# Mutating a minibinder against a DUF721 domain

The target was a DUF721 domain-containing protein from Rhodobacterales.

Target sequence: MPVSGTLWHVRREGARLTLARHLPARFDIAAETILPHAARERVAQQVRQDIWRALARQRGFSPVVEVTAGADGLAVRAGGRVATARFDRSGLEARIAEVLEAPANRRRWVRMAGGVRG

Starting binder sequence: QDEELSPKTVKSIKSALEKYANRLGMKIPKKFTKRVVKNQLKEIKKKKKKYKNDPIKRMIANILYRKLKRALQ

In silico complex, binder last:
């Protein structure tokens, strides 16, 4: 169930699901990964939570997660908007990449999304 | 002679290539110099166009491209 008092935008365009805090959904910073098949929206919500927490101290950050289903799993792009004049793009992208590649995160995301679904 | 990358950088990009290179039909080179990495970036661009309608392979290309591009900086 979504958290009360928080509005998140979800858009489905064929195999692609986009979850964003604010519109337009834009990636000023991003990192990517591939996950096993799982429920797209559940994966997006799990990734969003960990990305939002990891970048909570970045002023102006608004999370965006895209999950696209393909033949061999899910393509995930995570990051979002940074509405400040200056920010450490490479440092923030490295932090996002660390979140996306952490084995404990990846196992939890897939488990909480119901595991493999055909 | 071509500029060699640091051992730390080589370890990082080799790890990414071991995970993903075969899914793009790319081989892992024995040596990692700046010239070799630049050539890999060109090959990844070609693979991205080849697999434009395969979202998984396109994303793998993006992951590898970003990792290798950073290694040159």
């Amino acid at each position: 169930m979504p958290v009360s008092g928080t509005l998140w935008h979800v858009r489905r365009e064929g195999a692609r699901l986009t979850l964003a805090r604010h519109l337009p959904a834009r990636f000023d910073i991003a990192a990517e990964t591939i996950l096993p098949h799982a429920a797209r929206e559940r994966v997006a919500q799990q990734v969003r939570q960990d990305i939002w927490r990891a970048l909570a101290r970045q002023r102006g950050f608004s999370p965006v997660v895209e999950v696209t289903a393909g033949a061999d799993g899910l393509a995930v792009r995570a990051g979002g908007r940074v509405a400040t004049a200056r920010f450490d793009r490479s440092g923030l992208e490295a932090r996002i990449a660390e979140v996306l590649e952490a084995p404990a995160n990846r196992r939890r995301w897939v488990r909480m999304a119901g595991g493999v679904r055909g | 002679q071509d500029e060699e990358l640091s051992p730390k950088t080589v370890k990082s990009i080799k790890s990414a290539l071991e995970k993903y290179a075969n899914r793009l039909g790319m081989k892992i080179p024995k040596k990692f110099t700046k010239r070799v990495v630049k050539n890999q970036l060109k090959e990844i661009k070609k693979k991205k166009k080849k697999y434009k309608n395969d979202p998984i392979k396109r994303m793998i290309a993006n992951i590898l491209y970003r990792k290798l591009k950073r290694a040159l900086q």

All structures and binding effects described here were computed, and none was measured in an experiment.

## Trial 1: K19R, M59E, I63V

In the binder's first helix, Lys19 grazed the target's Glu101. In its third helix, Met59 lay against the target's Glu32, Ile34 and Ala75, and Ile63 against Glu32 and Thr33.

Together the mutations were predicted to be severely damaging, and the starting binder remained the working design. No reliable complex emerged. M59E was a plausible culprit, since it would put a negative charge on a largely nonpolar patch beside an acidic residue.

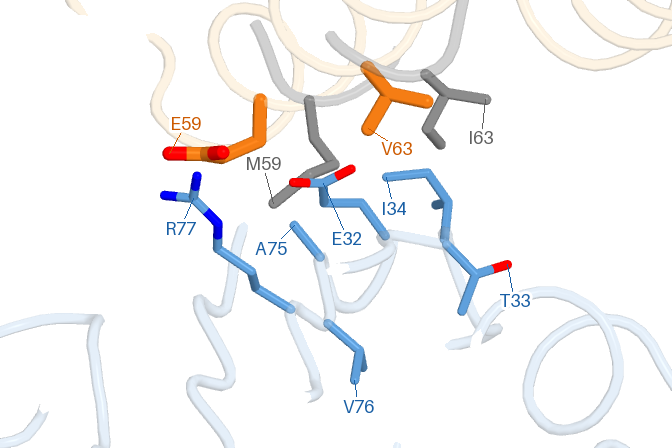
M59E and I63V near target Glu32, Thr33, Ile34 and Ala75, with old side chains gray, new ones orange and target residues blue. Each close-up shows one of several predicted models, with close polar atoms joined by dashes; only those that persist from model to model count as bonds in the text.

## Trial 2: P55F, M59V, N62R

All three positions lay in the binder's third helix. Pro55 rested on the target's Thr68, Met59 covered Glu32, Ile34 and Ala75, and Asn62 had no consistent partner.

This set was predicted to be advantageous and became the working design. Phe55 reached both Thr68 and Ala75, Val59 kept Ile34 and Ala75, and Arg62 formed a salt bridge with Glu32, despite the target's Arg77 nearby. Elsewhere in the binder, Lys19 settled against Glu101 and Tyr20 gained hydrogen bonds to Thr33 and Glu101, while Ile56 lost touch with Leu74 and Ala75. The broad aromatic ring and the new charge pair may both have contributed.

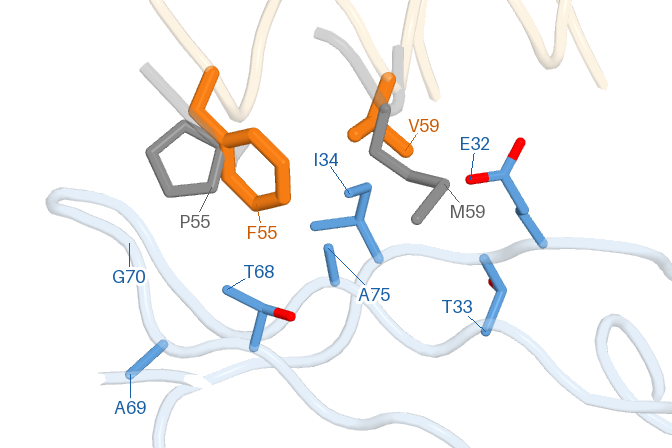
M59V and P55F beside target Glu32, Ile34, Thr68 and Ala75.

## Trial 3: K19N, Y20H, R66N

Binder Lys19 formed a salt bridge with the target's Glu101 but sat near the like-charged Arg106. Binder Tyr20 hydrogen-bonded to Thr33 and Glu101 and leaned on Ile34, while Arg66, in the third helix, only brushed Ala30 and Glu32.

The combination was expected to help greatly and was carried forward. Asn19 hydrogen-bonded to the backbone and side chain of Glu101 and lay against Arg106. His20 preserved the tyrosine's contacts, Asn66 had no steady partner, and binder Ser15 gained a hydrogen bond to the Glu101 backbone. A neutral amide probably suited position 19 because it could engage the glutamate without repelling the arginine, although its share of the gain was not isolated.

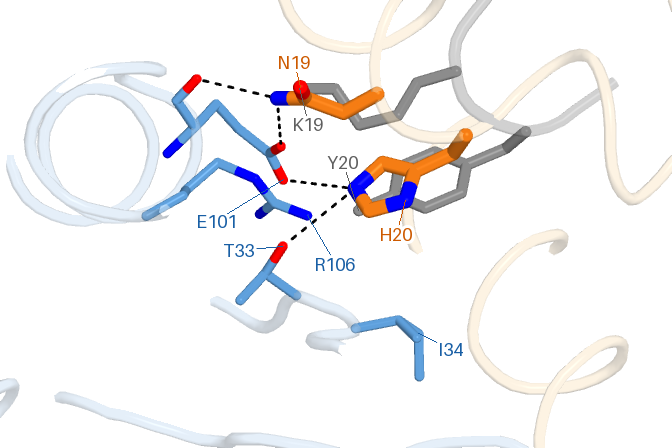
Y20H and K19N with target Thr33, Ile34, Glu101 and Arg106.

## Trial 4: N19H, R62E, I63T

Binder Asn19 held the target's Glu101, Arg62 paired with Glu32, and Ile63 lay across Glu32 and Thr33.

The predicted effect was highly damaging, so the mutations were dropped. The binder could not be placed with confidence. Reversing the charge at 62 would turn attraction to Glu32 into repulsion, and histidine might not reproduce the asparagine's hydrogen bonds.

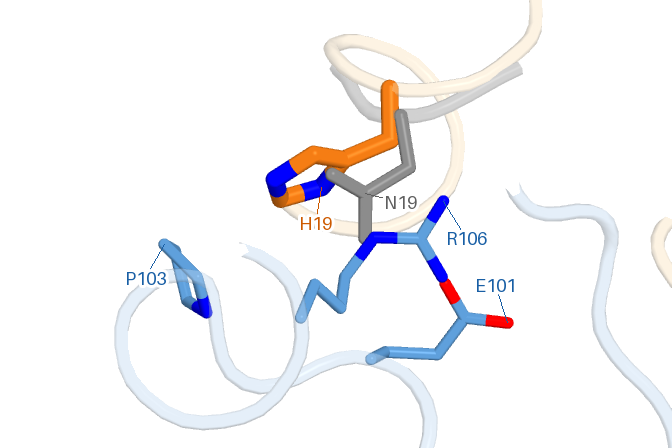
N19H, overlaid on the working design's pose, near target Glu101, Pro103 and Arg106.

## Trial 5: R23Q, R62K, I63V

Arg23, in the binder's first helix, made a salt bridge and a backbone hydrogen bond with Asp72 in a target loop. Binder Arg62 paired with Glu32, and Ile63 touched Glu32 and Thr33.

These mutations were predicted to be tolerated, with no clear change, and the working design stayed as it was. Lys62 kept the salt bridge, Val63 retained only Glu32, and Gln23 just skimmed Ile34 and Asp72. Binder Ser15 lost its hydrogen bond and Val59 left Ala75. New contacts may have compensated: binder Ser12 and Lys67 engaged the target's Glu98, and binder Ala16 met Glu101. The tolerance of Val63 here made it a less likely cause of the first trial's result.

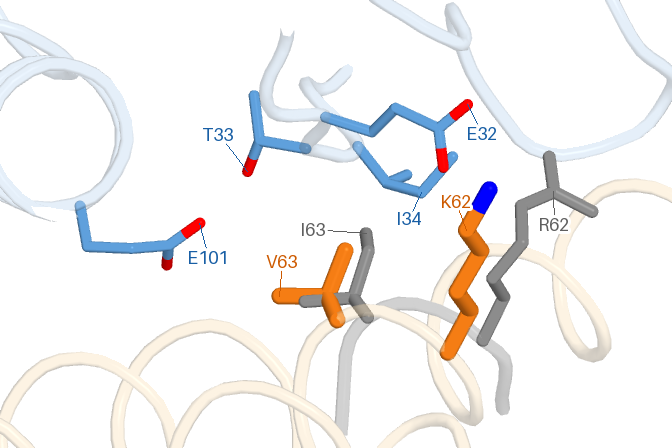
I63V and R62K beside target Glu32, Thr33 and Ile34.

## Trial 6: S15R, R70N

Ser15, in the binder's first helix, hydrogen-bonded to the backbone of the target's Glu101. Arg70, late in the third helix, had no lasting contact with the target.

The pair was expected to help, and both entered the working design. Arg15 gave up the hydrogen bond and instead lay along Glu101 and Pro103, while Asn70 stayed unengaged. The longer side chain at 15 may have covered more target surface, but an indirect benefit from R70N could not be excluded.

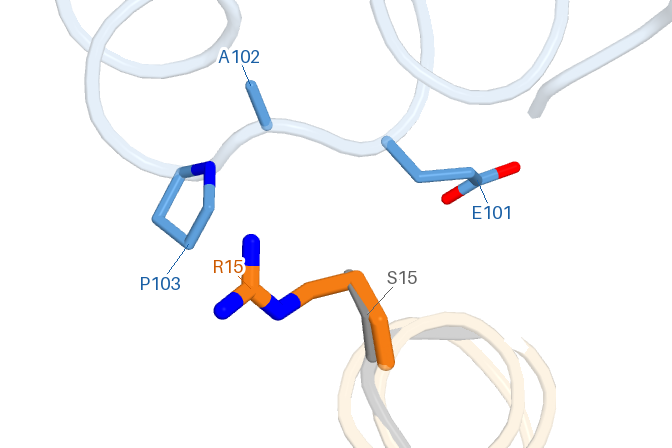
S15R next to target Glu101, Ala102 and Pro103.

## Trial 7: H20T, R62Y, I63K

Binder His20 linked the target's Thr33 and Glu101 through hydrogen bonds and touched Ile34. Binder Arg62 and Ile63 both met Glu32, with Ile63 also on Thr33.

This variant was expected to hurt badly and was set aside. It gave no dependable binding arrangement. Threonine was probably too short to span the histidine's partners, and tyrosine could not replace the salt bridge.

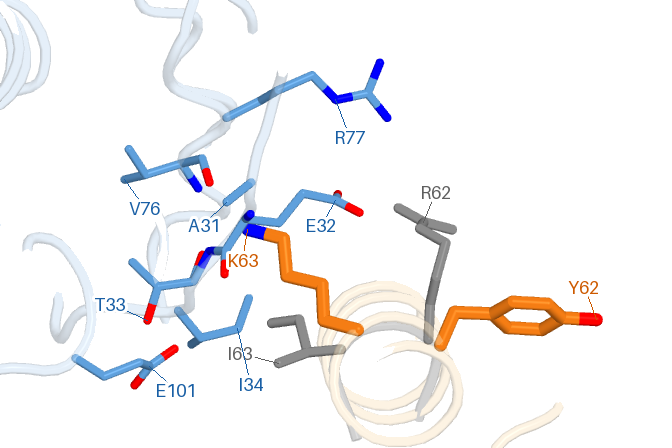
R62Y and I63K, overlaid on the working design's pose, near target Glu32, Thr33 and Arg77.

## Trial 8: N19S, H20A, I63F

Binder Asn19 and His20 both hydrogen-bonded to the target's Glu101, and His20 also to Thr33. Ile63 sat on the adjacent strand surface at Glu32 and Thr33.

Predictions marked the set as very damaging, and it was not kept. With no trustworthy complex, the cause could only be inferred: shortening both neighbors would strip away much of the hydrogen bonding, while phenylalanine might crowd the strand.

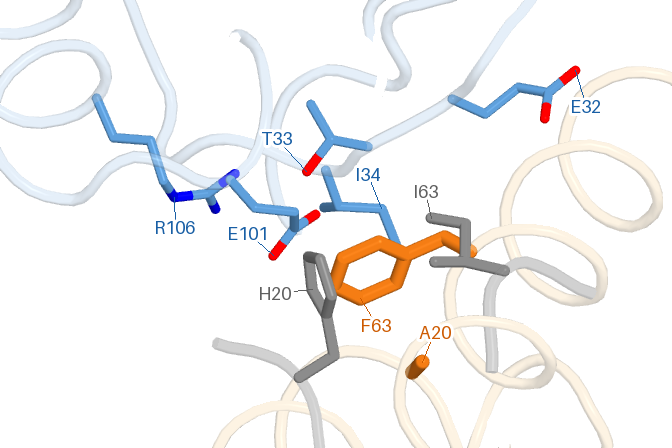
I63F and H20A with target Glu32, Thr33, Ile34 and Glu101.

## Trial 9: R15Q, N19F

Binder Arg15 lay along the target's Glu101 and Pro103. One helical turn away, Asn19 hydrogen-bonded to Glu101 and touched Arg106.

The two mutations were predicted to be strongly damaging and were discarded. Phe19 rested against Glu101, Pro103 and Arg106 without hydrogen bonding, and Gln15 hardly reached Glu101 and Pro103. Although binder Lys67 gained a salt bridge to Glu101, the unchanged His20 lost its hydrogen bonds to Thr33 and Glu101. This suggested that nonpolar contact was a poor substitute for the polar network, and that disturbing one member could unsettle its neighbor.

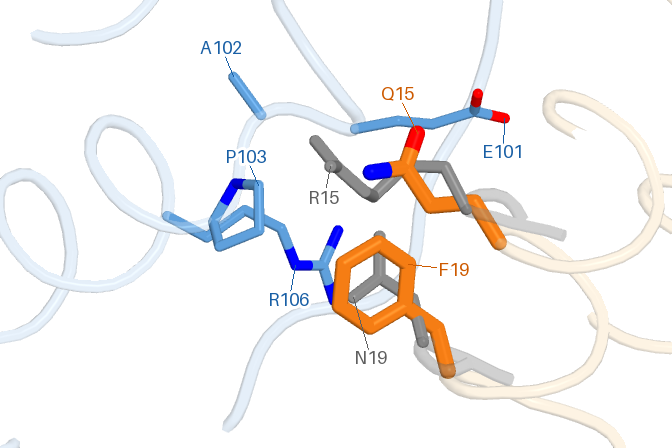
N19F and R15Q beside target Glu101, Pro103 and Arg106.

## Trial 10: N19D, R23S, I56A

Binder Asn19 engaged the target's Glu101, and Arg23 held Asp72. Ile56, in the third helix, nestled against the target's Ile34, Gly70 and Gly73.

A large damaging effect was predicted, leaving the working design unchanged. The modelled placement was uncertain. Aspartate resembles asparagine in shape, but it lacks the amide donor and would likely repel Glu101. Alanine might also have left a gap over the glycines.

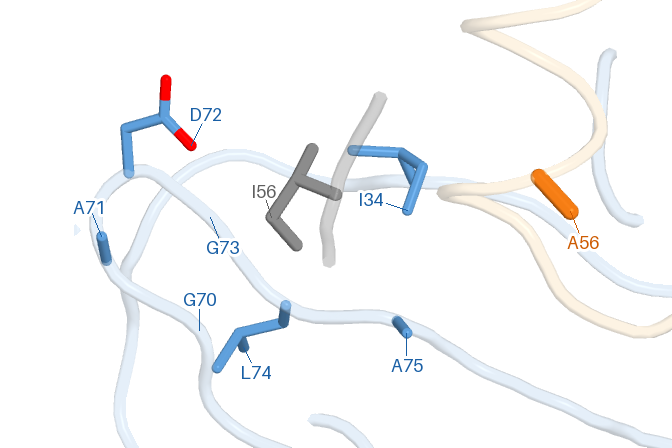
I56A, overlaid on the working design's pose, near target Ile34, Gly70 and Gly73.

## Trial 11: N19R, K67A, L68A

Binder Asn19 sat between the target's Glu101 and Arg106. In the third helix, Lys67 made only glancing contact with the target's Ala97, and Leu68 had no steady target partner.

The changes were expected to hurt considerably and were rejected. No convincing complex formed in the model. Arginine at 19, also present in the first trial, would bring bulk and positive charge close to Arg106. Removing Leu68 might additionally have loosened the binder's own fold.

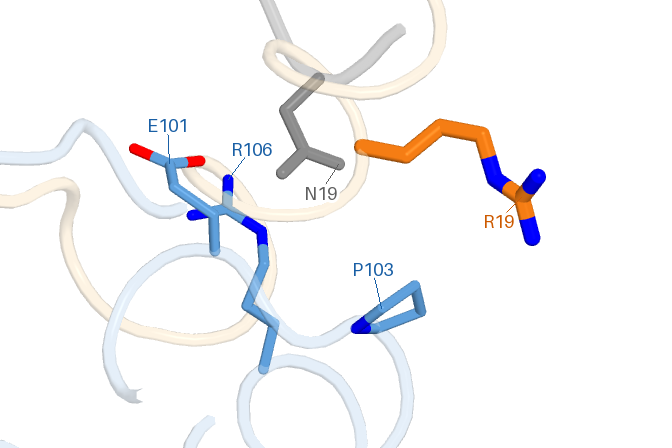
N19R, overlaid on the working design's pose, near target Glu101, Pro103 and Arg106.

## Trial 12: N19Q, I60M, R62V

Binder Asn19 bonded to the target's Glu101, Ile60 in the third helix pressed against Ile34, and Arg62 paired with Glu32.

This combination was predicted to be very damaging and went no further. Its position on the target was unresolved. Glutamine kept the amide, but its extra carbon may have misaligned the hydrogen bonds, and valine could not form the salt bridge.

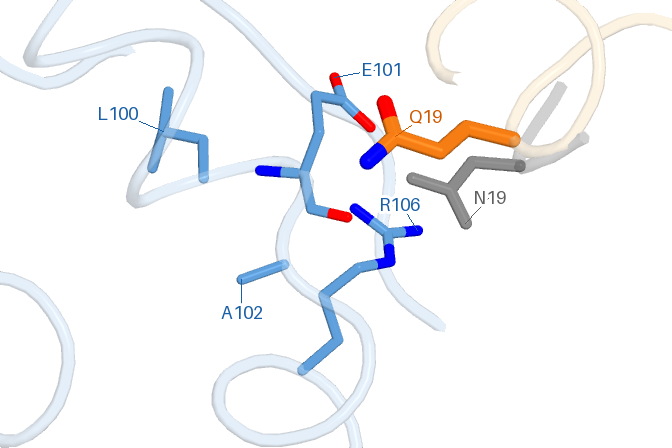
N19Q, overlaid on the working design's pose, near target Glu101 and Arg106.

## Trial 13: N19Q, H20Y, I63H

Binder Asn19 and His20 shared the target's Glu101, while His20 and Ile63 both touched Thr33.

The variant was expected to hurt substantially and was not adopted. It yielded no credible docking arrangement. Tyrosine had made good contacts at 20 in an earlier working design, so suspicion fell more on the longer amide at 19 or the polar ring at 63.

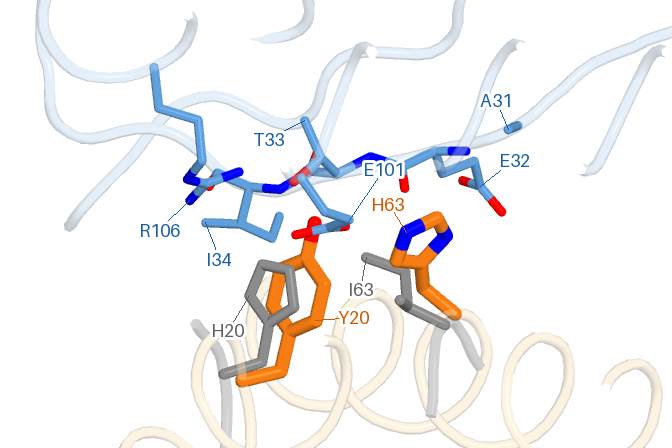
H20Y and I63H, overlaid on the working design's pose, near target Glu32, Thr33, Ile34 and Glu101.

## Trial 14: R62L, K67L

Binder Arg62 formed its salt bridge with the target's Glu32, whereas Lys67 scarcely met Ala97.

Introducing both leucines was predicted to be highly damaging, and the working design stood. The complex was no longer well defined, even with the first helix untouched. Loss of the Glu32 pairing was the simplest explanation, though Lys67 had reached target glutamates in other variants and may also have mattered.

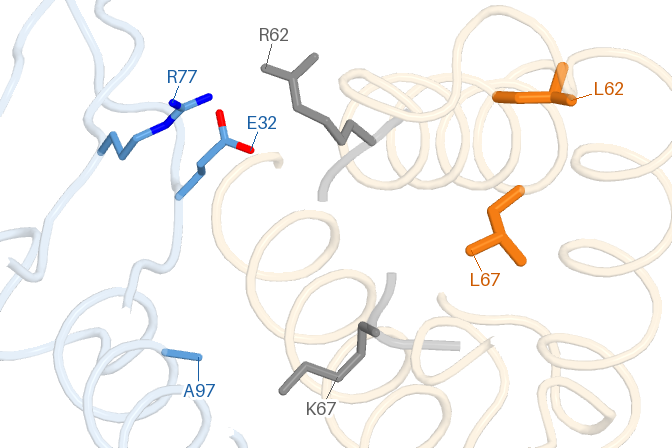
R62L and K67L, overlaid on the working design's pose, near target Glu32, Arg77 and Ala97.

## Trial 15: R23Q, R62Q

Binder Arg23 and Arg62 made salt bridges with the target's Asp72 and Glu32, respectively.

The double mutation was expected to hurt sharply and was abandoned. No reliable pose remained. R23Q had been tolerated in trial 5, where lysine preserved the charge at 62, which pointed to the loss of that charge or of both salt bridges together.

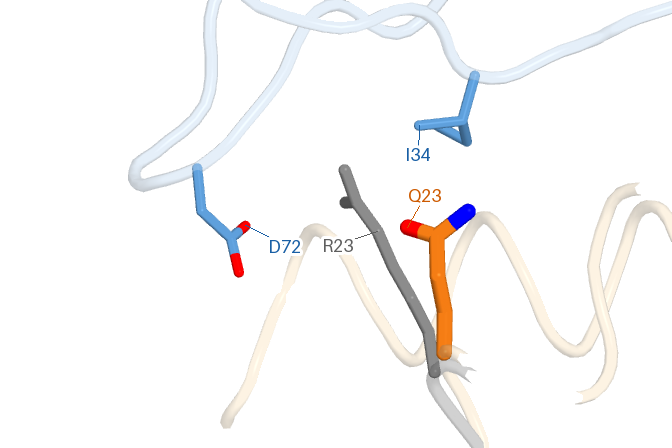
R23Q, overlaid on the working design's pose, near target Ile34 and Asp72.

## Trial 16: N19E, F55M, R62N

Binder Asn19 hydrogen-bonded to the target's Glu101, Phe55 covered Thr68 and Ala75, and Arg62 paired with Glu32.

The set was predicted to be severely damaging and was not retained. The modelled complex was too uncertain to interpret. The starting binder had managed with Asn62 and without Phe55, so placing a glutamate against Glu101 seemed the most disruptive step.

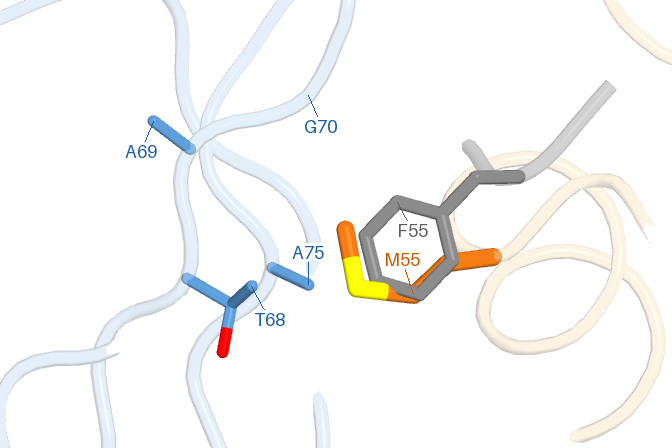
F55M beside target Thr68, Ala69, Gly70 and Ala75.

## Trial 17: N19W, H20I, V59M

Binder Asn19 and His20 supplied the hydrogen bonds to the target's Glu101, and Val59 rested on Ile34 and Ala75.

These mutations were expected to hurt greatly, so the working design was kept. The binder found no well-supported position. Methionine had fitted at 59 in the starting binder, making the bulky tryptophan and the loss of the histidine's hydrogen bonds likelier causes.

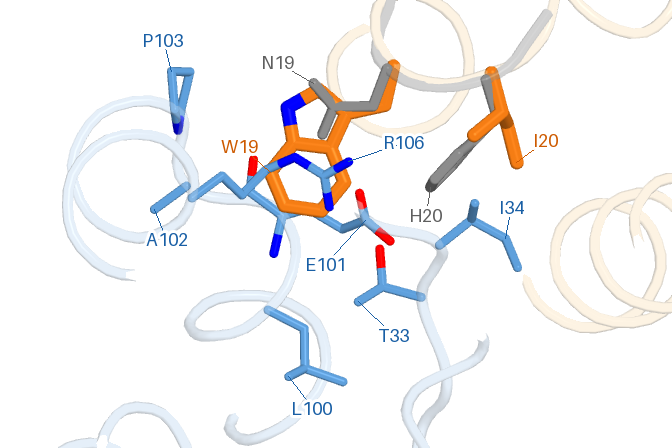
N19W and H20I, overlaid on the working design's pose, near target Thr33, Ile34, Glu101 and Arg106.

## The final design

The best design came from trial 6 and carried S15R, K19N, Y20H, P55F, M59V, N62R, R66N and R70N. Its interface was modelled with confidence, and it was predicted to bind far better than the starting binder.

Final binder sequence: QDEELSPKTVKSIKRALENHANRLGMKIPKKFTKRVVKNQLKEIKKKKKKYKNDFIKRVIARILYNKLKNALQ

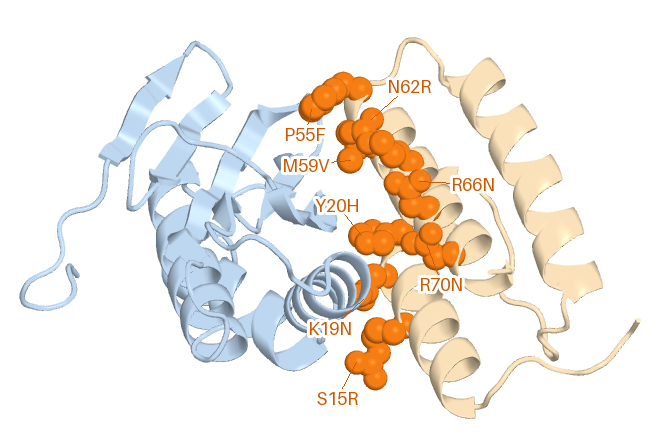
The whole final complex, with the target pale blue, the binder pale orange and side chains that differ from the start as orange spheres.

## What this target wants from a binder

Around the target's Glu101, the predictions favored precise hydrogen bonding from the binder's first helix: a short, neutral asparagine at 19 and a histidine at 20 that also reached Thr33, with Arg15 lying along Pro103. In the third helix, they favored nonpolar cover from Phe55, Ile56, Val59 and Ile60 over the target's Ile34, Thr68, Gly70, Gly73 and Ala75, plus isoleucine or valine at 63. They also favored arginine or lysine at binder position 62, opposite Glu32. The salt bridge from binder Arg23 to Asp72 appeared more dispensable.

The predictions disfavored variants with acidic residues at binder positions 19, 59 or 62, bulky replacements for Asn19, side chains at 20 unable to bridge Thr33 and Glu101, or loss of the positive charge at 62. Because every trial combined mutations, these preferences remained inferences about individual positions.